# Designing an antibody against a flatworm complex I subunit region

The target is an ETC complex I subunit region from Platyhelminthes.

Target sequence: MQAFKKILKALYNRILKVVALMPEEAAYRKHTTAVVQSRLQAVSTIQDINKLEEAIDCGQIEEVIVQAQREYDLARSMLKYKPWEPLIEVAPPKQWKWPI

Starting antibody Fv, numbered sequentially along each chain: VH: QVQLTESGPGLVAPSQSLSITCTVSGFSLTNYNVHWVRQPPGKGLEWLVVINSKGSTDYNSALKSRLSISKDNSKSQVFLKMNSLQTDDTAMYYCARADSLDYWGQGTTLTVSS VL: DIELTQSPATLSVTPGDSVSLSCRASQSVDGLLHWYQQKSHESPRLLIKYADFLQSGIPSRFSGSGSGTDFTLSINSVETEDFGMYFCQQDFGLESTFGGGTKLEIK

The two are predicted to dock like this:
Amino acid sequence: MQAFKKILKALYNRILKVVALMPEEAAYRKHTTAVVQSRLQAVSTIQDINKLEEAIDCGQIEEVIVQAQREYDLARSMLKYKPWEPLIEVAPPKQWKWPI
Amino acid sequence: QVQLTESGPGLVAPSQSLSITCTVSGFSLTNYNVHWVRQPPGKGLEWLVVINSKGSTDYNSALKSRLSISKDNSKSQVFLKMNSLQTDDTAMYYCARADSLDYWGQGTTLTVSS
Amino acid sequence: DIELTQSPATLSVTPGDSVSLSCRASQSVDGLLHWYQQKSHESPRLLIKYADFLQSGIPSRFSGSGSGTDFTLSINSVETEDFGMYFCQQDFGLESTFGGGTKLEIK
Repeated sequence: MQAFKKILKALYNRILKVVALMPEEAAYRKHTTAVVQSRLQAVSTIQDINKLEEAIDCGQIEEVIVQAQREYDLARSMLKYKPWEPLIEVAPPKQWKWPI
Repeated sequence: QVQLTESGPGLVAPSQSLSITCTVSGFSLTNYNVHWVRQPPGKGLEWLVVINSKGSTDYNSALKSRLSISKDNSKSQVFLKMNSLQTDDTAMYYCARADSLDYWGQGTTLTVSS
Repeated sequence: DIELTQSPATLSVTPGDSVSLSCRASQSVDGLLHWYQQKSHESPRLLIKYADFLQSGIPSRFSGSGSGTDFTLSINSVETEDFGMYFCQQDFGLESTFGGGTKLEIK
């Protein structure tokens, strides 16, 4: 159980590193940073895995880890296409549910 | 069961191009990233490139000008191409699954020799 | 890119000894550090992912620890089948990298 929290924390920091390479005004960067930082705080402060799962509200911890891996892949794809003009003008469509 | 199998030309002359194929089974290329890693005889492992589940790629920057990777999801195949081969490109070439490289192929040997 | 420095380069031990292999990163990789074993004439095999998560099918005498820049692979009571090369790999950076390896050999 503690291993899953460490994995999730590492994956979230990986996402933050990638999105920090995007322009500050990019909507995807702003939204993703806010969601991931909120979840990092939850991972750091909530000891009980069940309560952590409730706070994130995106399924069991194993599913949340898969979602984080998928989000990282998406962030890398956006960075590689260098879509600063299209990314700034066109926010990514609904793709997966961050806490909403 | 998860399996990866590399196939390539074996022997290639300097300045020619390498094309190797990784054929996968037991998983879908739309769900998993695939990496290429090489190992010169008697030496360590060198990461080359990844193609992710969505088709985006990242390259070892020292080799980027000579490498390309693509895939065909319906054929379960990943393709590595390397141009301008030199003798120090002689190595075992592996493909491996996921960012944690949880499954590896048996590798295919490339010898670059005149 | 992120350099991984493995030490020692060679470790000579007798079966039954317990050993620790070091991997040090030039900058933080958080917990995105993986360990592989490679025996002679074989492909590498994943032992430990995410610094300390033991891969299924790997004997419990293997364990991993560390975060950030300093990582350790431990083998409690080395067995004869454990001799070979050990590599660490990070996938935190934009480019993945491997350490130079540690050879575990019989004394």

Every structure and binding effect described here is computed, and none has been measured.

## CDR-H2 and the surrounding loops

What happens with VH N52W, which puts a large aromatic side chain into CDR-H2?

Result: The candidate is a much poorer predicted binder than the starting design. VH Asn52 only grazes the target's Asp73 and Ser77. With tryptophan there, the complex cannot be modelled reliably, so no new contacts are available to explain the drop.

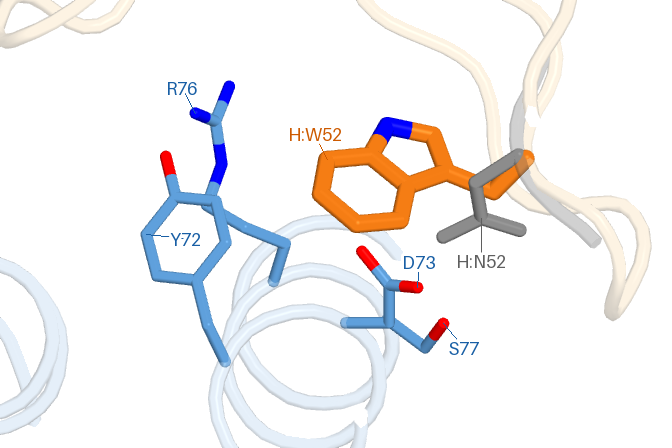
VH N52W is laid onto the earlier design's pose near target Tyr72, Asp73, Arg76 and Ser77, with the old side chain gray, the new one orange and target residues blue. Here and below, any dashes link polar atoms that lie close in one sampled model; the discussion ignores those that don't recur across predictions.

How does CDR-L1 respond to VL D30T?

Result: Predicted affinity is far lower. VL Asp30 rests against the target's Asn13 and hydrogen-bonds to it, while the threonine version has no dependable binding position. Threonine is branched and uncharged, and may be unable to replace the carboxylate beside a target helix rich in lysine and arginine.

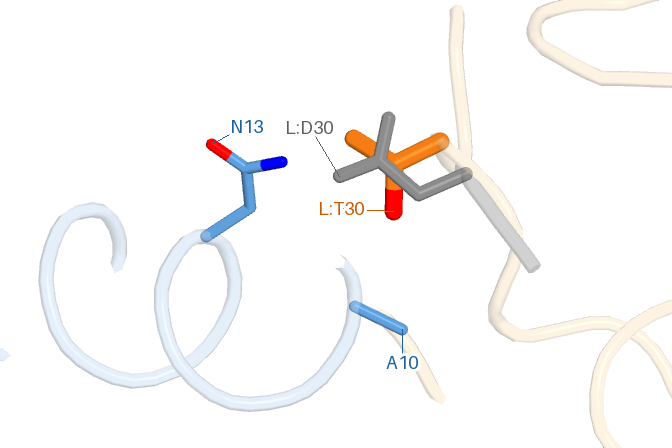
VL D30T is shown with target Ala10 and Asn13.

What about VH N52W + VH S56T + VL F92Y, which alters CDR-H2 and CDR-L3 together?

Result: This is a far poorer predicted binder than the starting design. Originally, VH Asn52 makes only glancing contact, VH Ser56 lies against the target's Ser77, and VL Phe92 covers the target's Asn13, Arg14 and Lys17. The candidate's placement is uncertain, and the loss cannot be assigned to any one mutation.

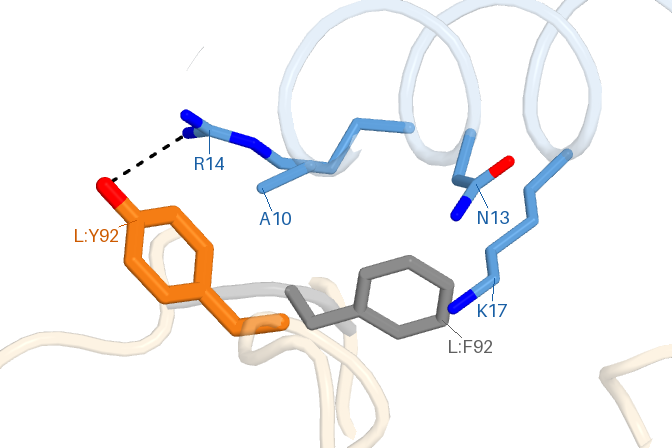
VL F92Y is shown with target Ala10, Asn13, Arg14 and Lys17.

What does VL F92Y do alone?

Result: Predicted affinity is lower, and again the complex is not modelled with confidence. Tyrosine adds only a hydroxyl to the ring that lay across the target's Asn13, Arg14 and Lys17. That polar group may be awkward to accommodate beside the hydrocarbon stems of long side chains.

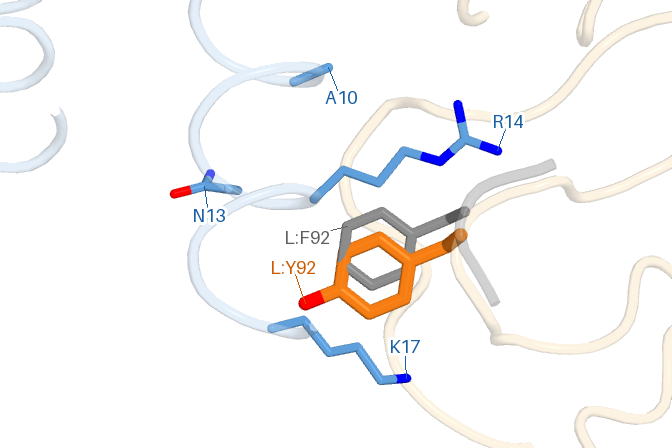
The single mutation VL F92Y appears beside target Ala10, Asn13, Arg14 and Lys17.

How does VH D99L + VL G31D + VL Y50Q, spanning CDR-H3, CDR-L1 and CDR-L2, fare?

Result: The combination is a much poorer predicted binder, with no trustworthy pose. VH Asp99 forms a salt bridge with the target's Arg14, although it also sits near the like-charged target Asp73. VL Gly31 brushes target Ala10, and VL Tyr50 lies against target Ile7 while hydrogen-bonding to Gln69. Losing the salt bridge, crowding the glycine site or removing the ring could each contribute.

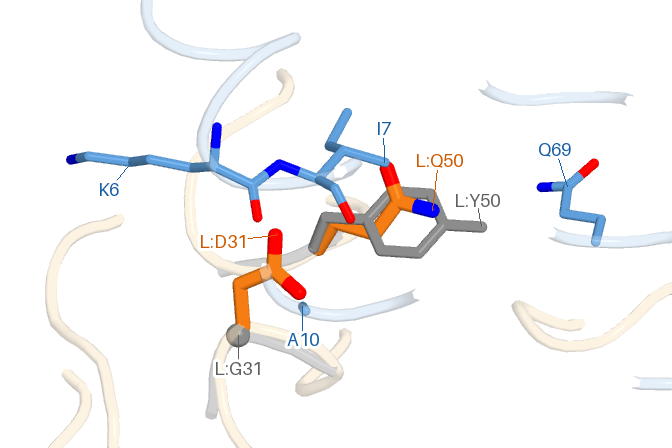
VL Y50Q and VL G31D are laid onto the earlier design's pose near target Lys6, Ile7, Ala10 and Gln69.

## VH position 53 and CDR-L3

What follows from VH S53A, which removes a hydroxyl from CDR-H2?

Result: Predicted affinity is higher, making this the best design so far. VH Ser53 only skims the target's Asp73, and alanine has no persistent contact with the target. VH Ser56 also stops resting against target Ser77. The hydroxyl seems dispensable in this setting, but the contacts do not explain the gain.

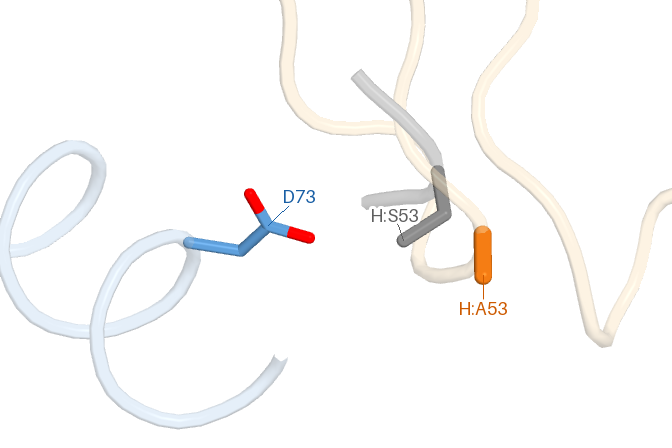
VH S53A is shown with target Asp73.

With VH Ala53 in place, what does VL F92Y do?

Result: The candidate is a poorer predicted binder than the best design so far. This time its contacts can be read. Phenylalanine spans the target's Asn13, Arg14 and Lys17, whereas tyrosine keeps only Lys17, suggesting that the hydroxyl shifts the ring.

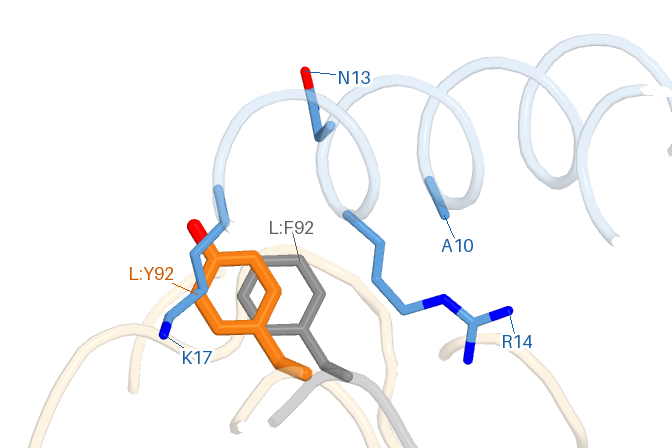
VL F92Y is drawn against target Ala10, Asn13, Arg14 and Lys17.

Further along CDR-L3, what is the effect of VL S96Y?

Result: It yields a better predicted binder and is carried forward with VH S53A. VL Ser96 has no lasting target contact, while the longer tyrosine just reaches the target's Arg14, Tyr72 and Arg76. Elsewhere, VL Phe53 loses its packing against target Ile7. The new ring may fill space between the target helices or steady the antibody's loops, though such light contact leaves the reason uncertain.

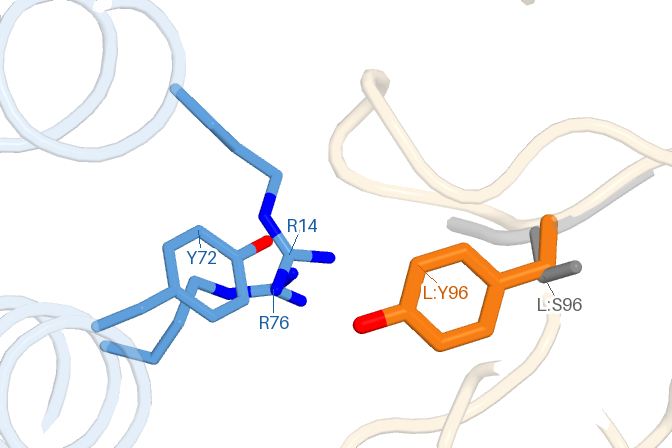
VL S96Y is shown with target Arg14, Tyr72 and Arg76.

How does VL F92Y behave alongside VL Tyr96?

Result: Predicted affinity is lower than for the best design so far, so VL Phe92 stays. The tyrosine retains the target's Arg14 and Lys17 but loses Asn13, while VL Phe53 regains target Ile7. Across the backgrounds tested, the common thread appears to be a preference for a ring without the hydroxyl.

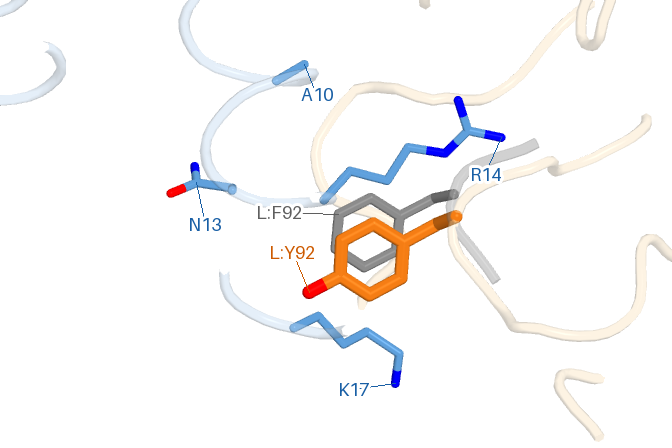
VL F92Y sits beside target Ala10, Asn13, Arg14 and Lys17.

## The loops facing target Asp73 and Arg76

What happens when CDR-H2 receives VH N52W + VH A53S + VH S56T, which includes a return to the original serine?

Result: The candidate is a better predicted binder and becomes the best design so far. Where VH Asn52 only grazed the target's Asp73, tryptophan lies against Tyr72, Asp73 and Arg76. VH Ser53 hydrogen-bonds to target Asp73, including through backbone, where alanine had no steady contact. VH Ser56 had been hydrogen-bonding to target Lys80; threonine instead bonds to Ser77 and nestles against both Ser77 and Lys80.

The neighbours adjust too. VH Lys54 gains packing against target Ser77, VH Asp58 a salt bridge with target Lys80, and VL Tyr50 contact with target Leu11. VH Asp99 is no longer close to target Asp73. In exchange, VH Thr57 loses a hydrogen bond to target Lys80, and VL Phe92 leaves target Asn13.

The broad indole and threonine's extra methyl plausibly help the loop settle along the helix, but no single mutation can take the credit. Context also matters: the earlier candidate with this same CDR-H2 was a far poorer predicted binder, and differed only in having VL Tyr92 and VL Ser96.

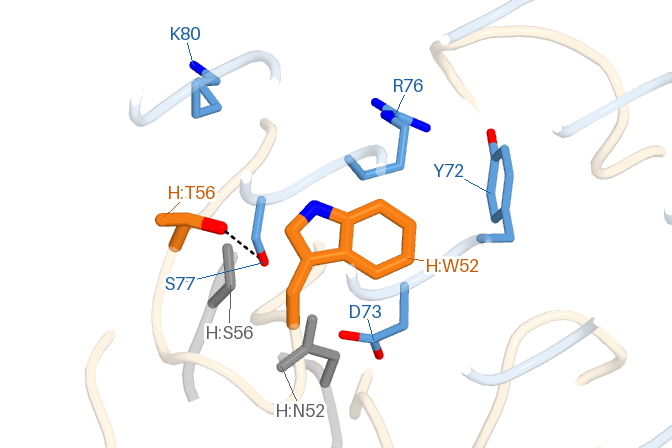
VH S56T and VH N52W are shown with target Tyr72, Asp73, Arg76, Ser77 and Lys80.

In CDR-L3, what does the exchange of an aliphatic side chain for a ring, VL L94Y, bring?

Result: Predicted affinity is much lower. VL Leu94 fits against the target's Leu21 and Arg76 and makes a backbone hydrogen bond to Arg76. The tyrosine version cannot be placed reliably. A longer, rigid side chain may crowd this spot and disturb the backbone bond as well.

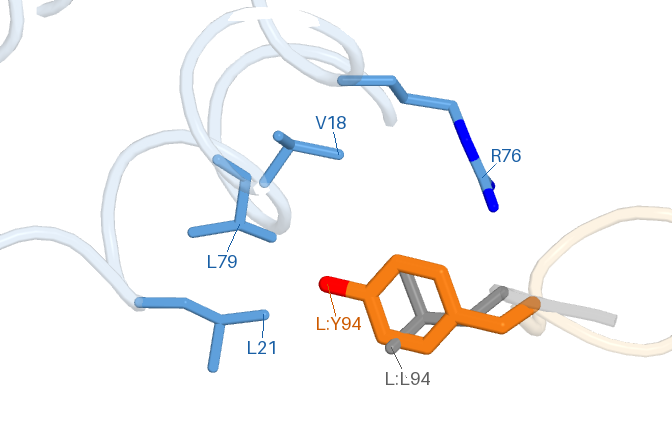
VL L94Y is shown with target Val18, Leu21, Arg76 and Leu79.

What comes of introducing a positive charge with VH W52R?

Result: This is a poorer predicted binder than the best design so far. Arginine keeps tryptophan's packing against the target's Asp73 and Arg76 and adds a salt bridge with Asp73. However, it loses Tyr72 and brings a like charge close to Arg76.

VH Ser53 also loses its hydrogen bonding to target Asp73, VH Lys54 leaves target Ser77, and VH Asp99 again approaches target Asp73. VH Thr57 gains a hydrogen bond to target Lys80 and VL Asp30 gains packing against target Asn13, apparently without making up the difference. A new salt bridge can cost more than it brings when the patch carries both charges.

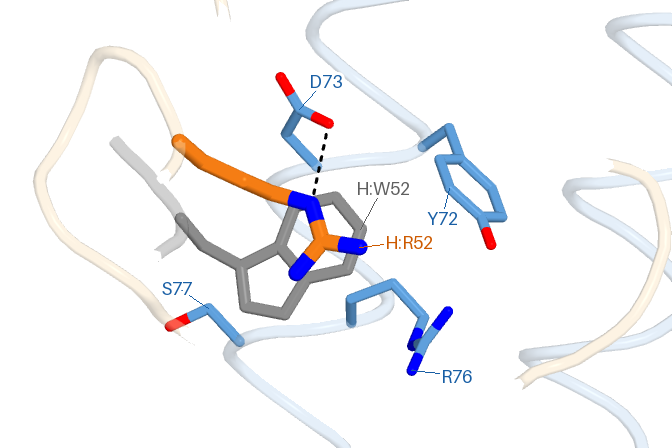
VH W52R is shown with target Tyr72, Asp73, Arg76 and Ser77.

What about VH K54R, which swaps one basic residue for another in CDR-H2?

Result: Predicted affinity is essentially unchanged, and lysine is kept. Both side chains lie along the target's Leu74 and Ser77. The contact probably depends on the hydrocarbon stem they share more than on the charged tip.

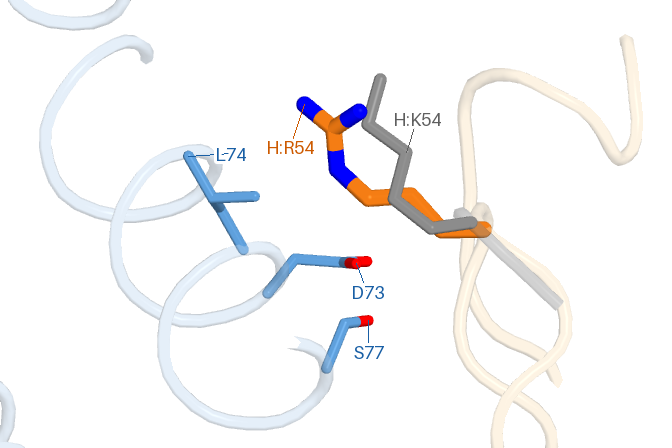
VH K54R is shown with target Asp73, Leu74 and Ser77.

How does a different aromatic residue, VH W52Y, compare?

Result: The candidate is a far poorer predicted binder, and its position on the target is uncertain. Tyrosine's smaller ring may not reproduce the way tryptophan covers the target's Tyr72, Asp73 and Arg76. Size alone does not account for the result, since a design with the still smaller asparagine was modelled in place.

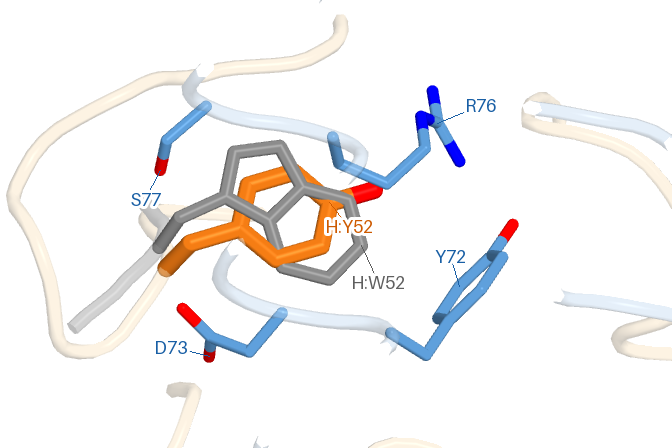
VH W52Y is laid onto the earlier design's pose near target Tyr72, Asp73, Arg76 and Ser77.

What does VH S53K do at the neighbouring position?

Result: Predicted affinity is far lower, and no convincing complex emerges. VH Ser53 hydrogen-bonds closely with the target's Asp73. Lysine could in principle pair with that acid, but it may be too long for the space and would bring positive charge toward target Arg70. That fits the tolerance of both serine and alanine here.

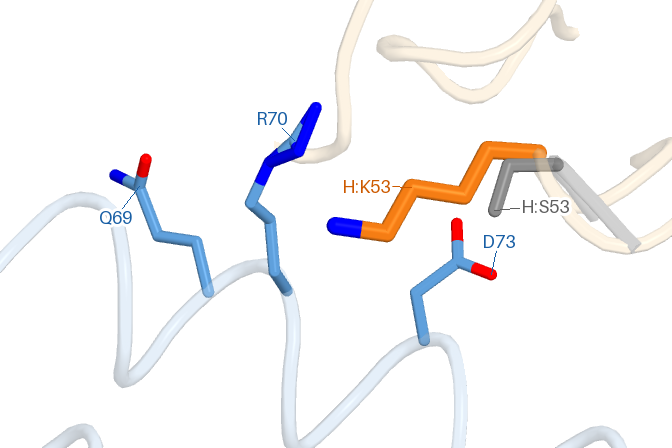
VH S53K is laid onto the earlier design's pose near target Gln69, Arg70 and Asp73.

## What this target wants from a binder

The best design overall carries VH N52W + VH S56T + VL S96Y, with VH position 53 back at serine. It is a far better predicted binder than the starting design, and its interface is modelled with confidence.

Final sequences: VH: QVQLTESGPGLVAPSQSLSITCTVSGFSLTNYNVHWVRQPPGKGLEWLVVIWSKGTTDYNSALKSRLSISKDNSKSQVFLKMNSLQTDDTAMYYCARADSLDYWGQGTTLTVSS VL: DIELTQSPATLSVTPGDSVSLSCRASQSVDGLLHWYQQKSHESPRLLIKYADFLQSGIPSRFSGSGSGTDFTLSINSVETEDFGMYFCQQDFGLEYTFGGGTKLEIK

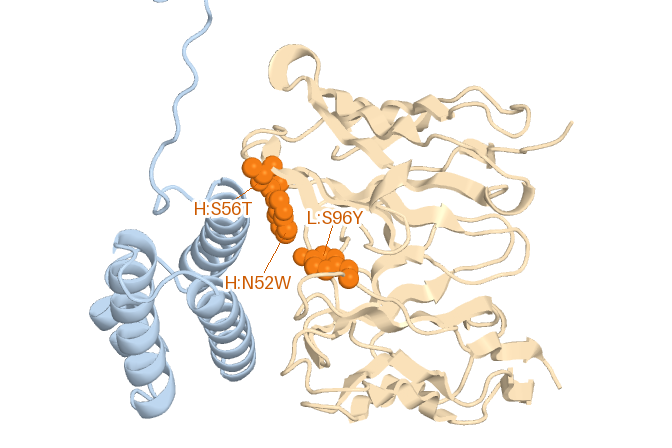
The final complex is shown with the target pale blue, the binder pale orange and the side chains that differ from the start as orange spheres.

Along the target helix running from Gln69 to Lys80, the predictions favor tryptophan at VH 52 over Tyr72, Asp73 and Arg76, accompanied by a small hydrogen-bonding serine at VH 53 and threonine at VH 56. This arrangement is favored in the design carrying VL Phe92 and VL Tyr96. VH 54 accepts lysine or arginine. VH Asn31 and VH Asn33 add hydrogen bonds to target Arg70 and Asp73, respectively.

Along the target's N-terminal helix, the model pairs nonpolar surface with hydrophobic side chains: VL Phe53 against Ala3, Phe4 and Ile7, VL Tyr50 against Ile7 and Leu11, and VL Leu32 against Ala10 and Arg14. The predictions favor keeping phenylalanine at VL 92 by target Lys17, leucine at VL 94 between target Leu21 and Arg76, and aspartate at VL 30 by target Asn13.

The target's positive charges are met by aspartates in the model. VH Asp99 and VL Asp91 pair with Arg14, VL Asp52 with Lys6, and VH Asp58 with Arg76 and Lys80, though none of these was tested alone.

The predictions disfavor tyrosine at VL 92, VL 94 or VH 52, threonine at VL 30, and a long basic side chain at VH 52 or VH 53, even with the target's acidic Asp73 close by.